# Mutating a minibinder against a Stanieria NADAR domain-containing protein

The target is a NADAR domain-containing protein from Stanieria.

Target sequence: MTIYFYDAGENPYGCFSNFAFYRVQLSIFWCRTSEHYFQAQKFEGSSSTEREAKRNDFLLKEILAAKTPELAIALAENYRQFWRSDWEEVKDQIMHQGVLSKFNSHRDIRKILLSTGELEIVYHSPSDYYWGCGEDGTGDNKLGKILMSVRNILQKKTERLKNHPSASYRWWL

Starting binder: MSNEEIRELVKEAIRAIFVDQKRGGGLSPETKRKVRKAAREAIKNPDLDRETIKLVELLRFLAEDAGQPELVRMLEEVLRSQ

Predicted starting complex, target first:
């Protein structure tokens, strides 16, 4: 059996969408969604000049202030020439970091993710062949693969914390 | 003008500078007008908050980077008035 998700409003798996409003920490900032986190990260990284550093800081803050993930995407695209030069090399790792932080921080959706056991998870986007499966199901499904990887990490964390009886971790469980 | 209104004027000017930078030329007359307007409104408010001051500082830096000494002087006046 395969778990398909697409729209953030779906039950119970809409929370897997990067558009779902579960905040994610980026440095000292809170991102409204994992999509905001992903888009803002395009302007993180090293800068060679003070002007570049100040520009990147401004653009990151503008993205995080966007009211919707759609606006965050549009803003980041408008400034594509200013994306970090290694973006294509790091984007999968950045998505993984954001998704891991999201499910590590929100107990309710973590339980939904863990409830999927070992089932395949597929981002059922008709247009996205990299992050999703695409219209014909042949896409790379990188977001689904990242969710399954994060699921495995958090399953192992759950087992470890159950074996270390500390009240300080009860809120997480 | 409130801090929030001033912040939006300053942000608009900053965004205009970035658009001009895409073209690789100097600041357009429209961009210079936006910077002047942001400075004129900001000087009228003696109680700019920290967030607004940081945006004015950024705008001053960008004006200096763009070789605009008149705009730099206007923005420095805003900062000194605080």

All structures and binding effects here are computed predictions that await experimental testing.

## 1. F18Y + L55K

The starting binder is our first template. Its Phe18, on helix 1, rests against target Arg55 and Phe58, and its Leu55, on helix 3, meets the same Phe58. With both mutations, the target is predicted to find it a far looser partner.

The complex can no longer be modelled reliably. Putting a hydroxyl and a charge around an aromatic ring probably disrupts hydrophobic packing, though we cannot apportion the blame. We keep the template.

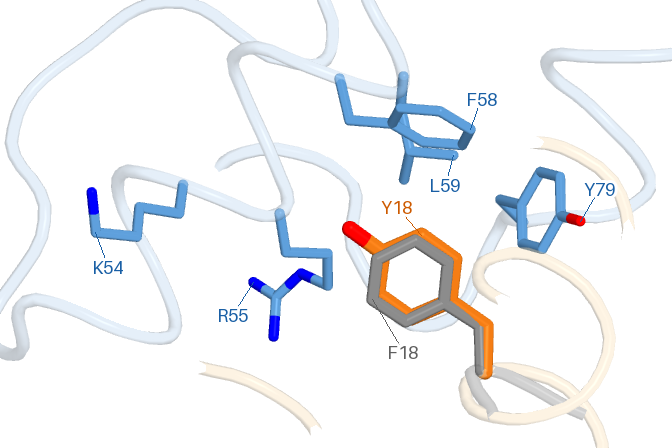
F18Y overlaid on the template's pose, with the old side chain gray, the new one orange, and target Lys54, Arg55, Phe58, Leu59 and Tyr79 blue. Here and below, any dashes link polar atoms that lie close in one sampled model; some don't hold up in repeat predictions, and the text doesn't count them.

## 2. L55Y

Binder Leu55, against target Phe58, now becomes tyrosine. Predicted binding remains comparable.

The tyrosine keeps that contact, suggesting that an aliphatic or an aromatic side chain can supply the nonpolar surface here. The template is unchanged.

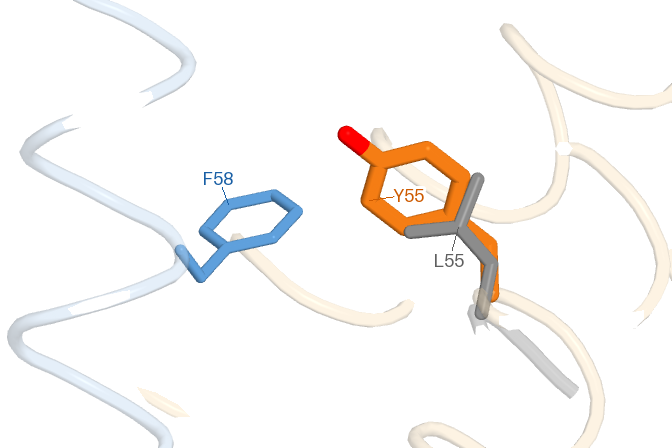
L55Y beside target Phe58.

## 3. R50P + L55Y + F61D

Along binder helix 3, Arg50 has no lasting target contact, Leu55 touches target Phe58, and Phe61 lies against target Glu50, Arg51 and Lys54. Together, these mutations are predicted to render the binder more potent at binding, and this design becomes the template.

Asp61 packs against target Arg51 and forms salt bridges with it and Lys54. Tyr55 stays on target Phe58, and Pro50 remains out of contact. Elsewhere, binder Phe18 gains target Tyr79, binder Leu58 gains target Arg55, and binder Arg15 leaves target Phe58. Binder Lys22 trades packing against target Gln81 for a hydrogen bond to Asn78. A carboxylate between basic side chains is the likeliest benefit, but F61D is not tested alone.

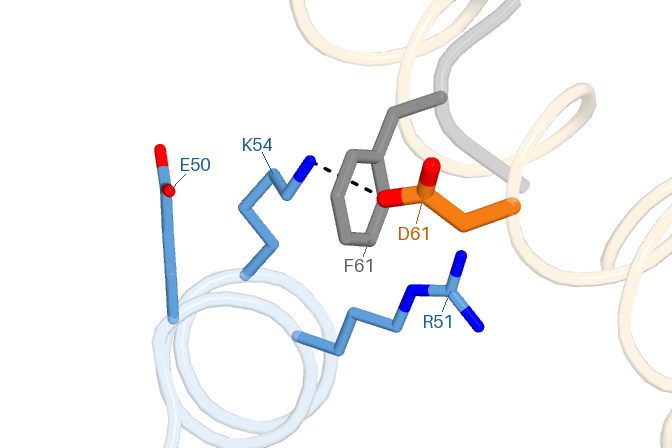
F61D with target Glu50, Arg51 and Lys54.

## 4. K54R

Binder Lys54, on helix 3, makes no persistent contact with the target. With arginine here, the target is expected to find the binder a tighter partner, so we carry K54R forward.

The arginine only grazes the target's own Lys54, which hardly explains the gain. Target Glu50 and Asp57 are nearby, however, and its longer reach may bring positive charge closer to them.

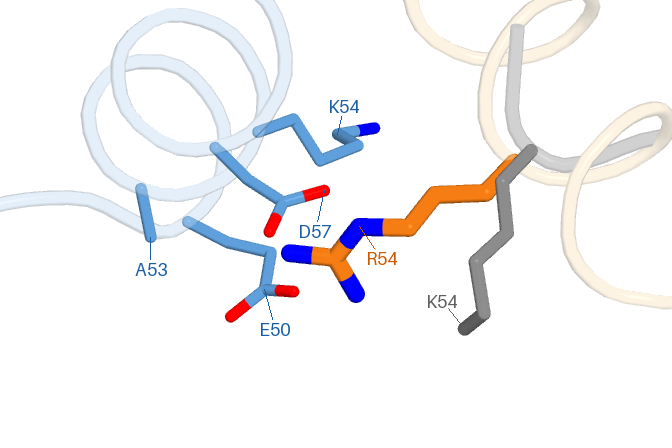
K54R with target Glu50, Ala53, Lys54 and Asp57.

## 5. K11R + A38L

Binder Lys11, on helix 1, lies against target Phe58 and pairs with target Glu62, while binder Ala38, on helix 2, is outside the interface. Modelled binding deteriorates, and we keep neither mutation.

Arg11 retains both interactions and adds packing against target Glu62. However, binder Phe18 loses target Arg55, and binder Glu64 loses a salt bridge to target Arg51. Either larger side chain might shift how the helices sit.

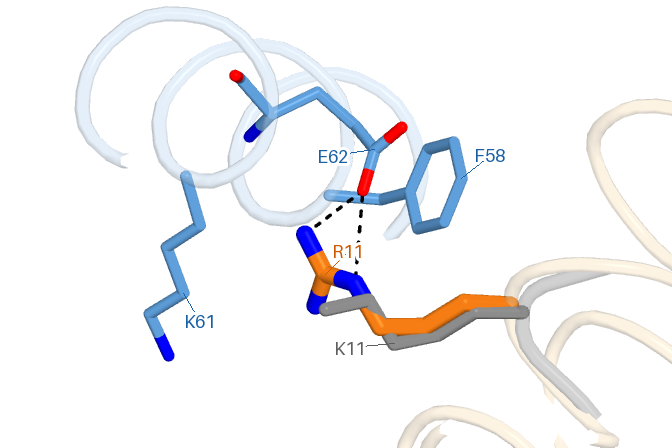
K11R with target Phe58, Lys61 and Glu62.

## 6. F18S + D61V

Binder Phe18 now contacts target Arg55, Phe58, Tyr79 and Phe82, while binder Asp61 bridges target Arg51 and Lys54. The pair of mutations renders the binder far less potent in the prediction, so the template stands.

No dependable bound arrangement emerges. Serine cannot cover an aromatic patch and valine cannot form salt bridges, so either loss could be responsible.

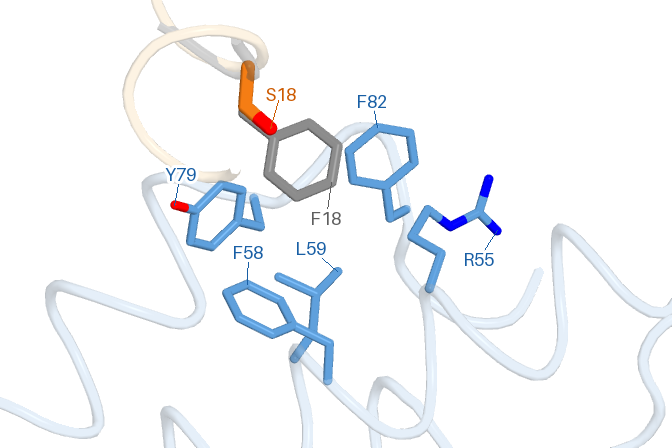
F18S overlaid on the template's pose, with target Arg55, Phe58, Leu59, Tyr79 and Phe82.

## 7. F18L + Q21E + R54K

Binder Phe18 occupies that same aromatic patch, Gln21 on the same helix brushes target Phe82, and binder Arg54 grazes target Lys54. With these mutations, the target should find a looser partner, according to the prediction, and we discard them.

Leu18 keeps the phenylalanine's neighbors, Glu21 still only brushes target Phe82, and binder Lys54 falls out of contact. Binder Lys22 and Asp65 gain packing against target Gln81 and Arg51, respectively. Undoing the favorable K54R could account for the decline, so we cannot say that leucine itself is harmful.

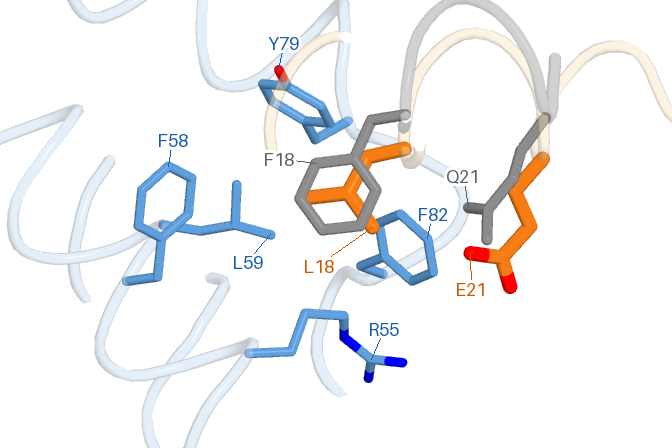
F18L + Q21E with target Arg55, Phe58, Leu59, Tyr79 and Phe82.

## 8. E51L

Binder Glu51, on helix 3, just reaches target Lys61. After mutation to leucine, computed binding remains comparable, and the template stays.

Leu51 packs more fully against the lysine. The added nonpolar contact may simply offset a lost charge attraction.

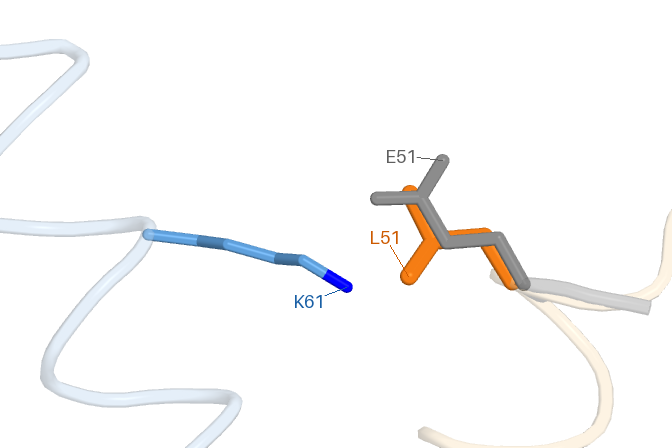
E51L beside target Lys61.

## 9. K11Y + L58D + D65T

Binder Lys11 touches target Phe58 and Glu62. On binder helix 3, Leu58 nestles among target Lys54, Arg55 and Phe58, and Asp65 pairs with target Arg51. These mutations are predicted to make a far less potent binder, and none is retained.

The model cannot place this design with confidence. I suspect the cost of burying Asp58 beside an aromatic ring, but the other mutations each remove a salt-bridging charge as well.

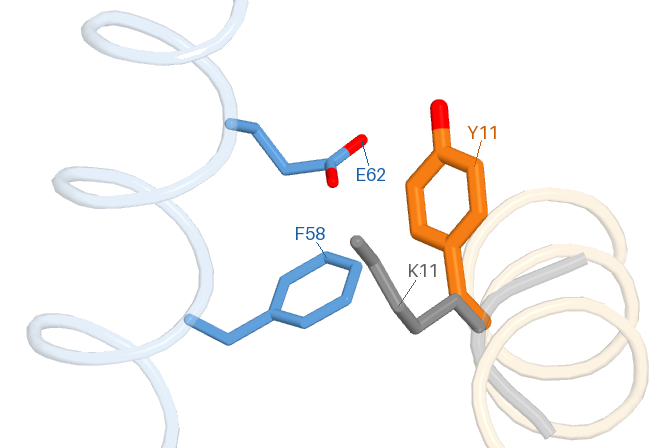
K11Y overlaid on the template's pose, with target Phe58 and Glu62.

## 10. A66E

Binder Ala66, on helix 3, has no regular partner on the target. If glutamate goes here, the target is expected to hold the binder more loosely, so alanine stays.

Glu66 has no partner either, and the contacts do not explain the result. Another acid beside binder Glu64 and Asp65 might destabilize the helix.

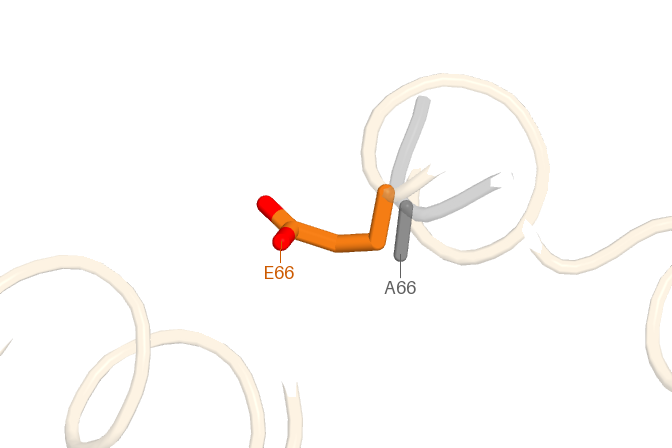
A66E, with no target residue close enough to draw.

## 11. D65W

Binder Asp65 forms a salt bridge with target Arg51. With tryptophan in its place, predicted binding deteriorates sharply, and we keep the template.

There is no trustworthy bound model, and here a single mutation is responsible. The lost charge pair, the bulk of the indole, or both could be the cause.

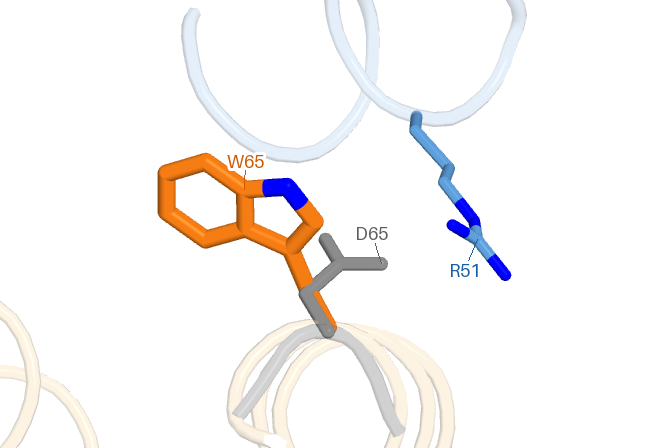
D65W overlaid on the template's pose, beside target Arg51.

## 12. K11A + E51T

Binder Lys11 lies on target Phe58 and pairs with Glu62, while binder Glu51 skims target Lys61. Shortening both renders the binder more potent in the prediction, and this design becomes the template.

Ala11 still touches target Phe58, and Thr51 still skims target Lys61. The salt bridge from position 11 is gone, and binder Phe18 loses target Arg55, so neither interaction seems essential. The contacts offer no clear reason for the gain, although alanine's preference for helices may contribute.

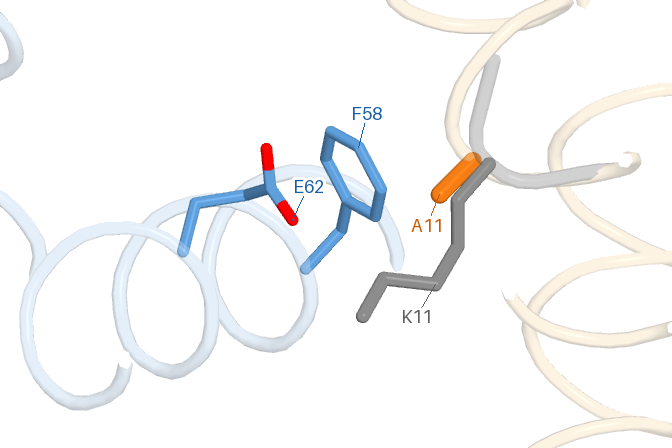
K11A with target Phe58 and Glu62.

## 13. K37R

Binder Lys37 sits on helix 2, away from the target. With arginine here, the target is predicted to find an essentially unchanged partner.

Arg37 also makes no contact, and conserving the charge probably disturbs little. We leave the template alone.

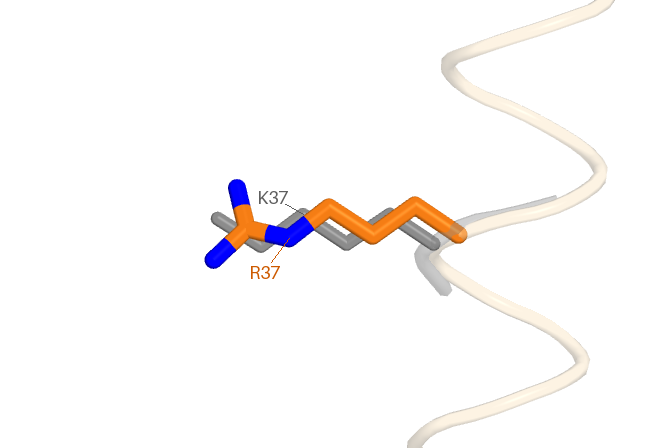
K37R, with no target residue near enough to show.

## 14. I43A + N45D + I53V

Binder Ile43 on helix 2, Asn45 in a loop and Ile53 on helix 3 all lack sustained target contacts. Computed binding after these mutations remains comparable, and they are not adopted.

The replacements also stay clear of the target, and the fold appears to tolerate them together.

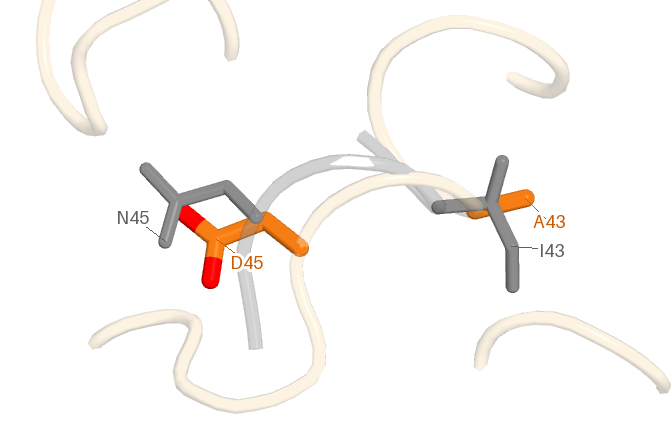
I43A + N45D, with no target residue within drawing range.

## 15. A11L + E57A

Binder Ala11 touches target Phe58, and binder Glu57, on helix 3, lightly contacts target Lys54. These mutations are expected to render the binder far less potent at binding, so the template stands.

The prediction settles on no reliable complex. Leucine might crowd target Phe58, although the long but more flexible lysine and arginine both fit there. Alternatively, removing Glu57 may weaken attraction to the target's basic patch.

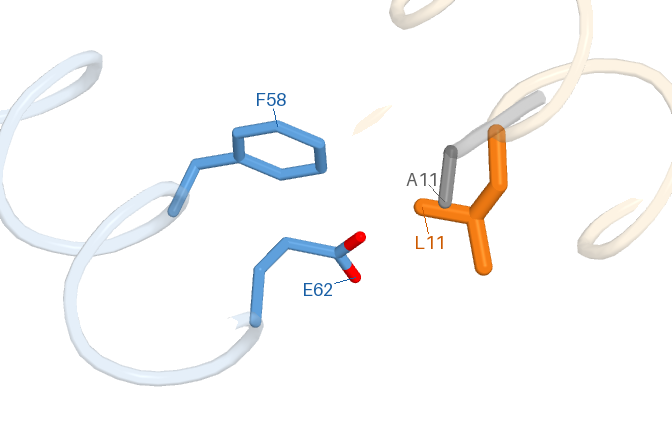
A11L with target Phe58 and Glu62.

## What this target wants from a binder

The best design is number 12, which carries K11A + R50P + E51T + K54R + L55Y + F61D. It is predicted to bind far better than the start, with a confidently modelled interface.

Final binder: MSNEEIRELVAEAIRAIFVDQKRGGGLSPETKRKVRKAAREAIKNPDLDPTTIRYVELLRDLAEDAGQPELVRMLEEVLRSQ

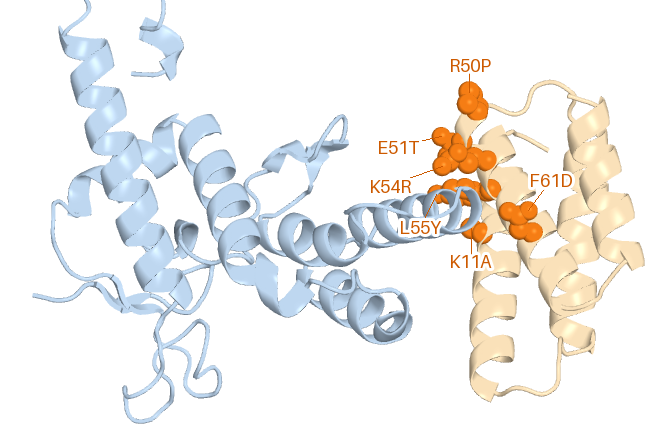
The final complex, with the target pale blue, the binder pale orange and the mutated side chains as orange spheres.

The predictions favor nonpolar packing around target Phe58, supplied in the final model by binder Ala11, Ile14, Phe18, Tyr55, Leu58 and the stem of Arg15. Binder Phe18 also reaches target Tyr79 and Phe82, while position 55 accepts leucine or tyrosine.

Around this core, they favor complementary charges. Binder Asp61, Glu64 and Asp65 converge on target Arg51, and Asp61 also pairs with target Lys54. Arginine is preferred to lysine at binder position 54, where the final model shows salt bridges to target Glu50 and Asp57. Binder Arg15 pairs with target Glu62, and binder Lys22 hydrogen-bonds to target Asn78.

The predictions argue directly against tryptophan at binder position 65 and glutamate at 66. Less certainly, because the mutations come in combinations, they discourage charge at 55 or 58, hydroxyl-bearing residues at 18, enlarging Ala11, and removing the acids at 57 or 61.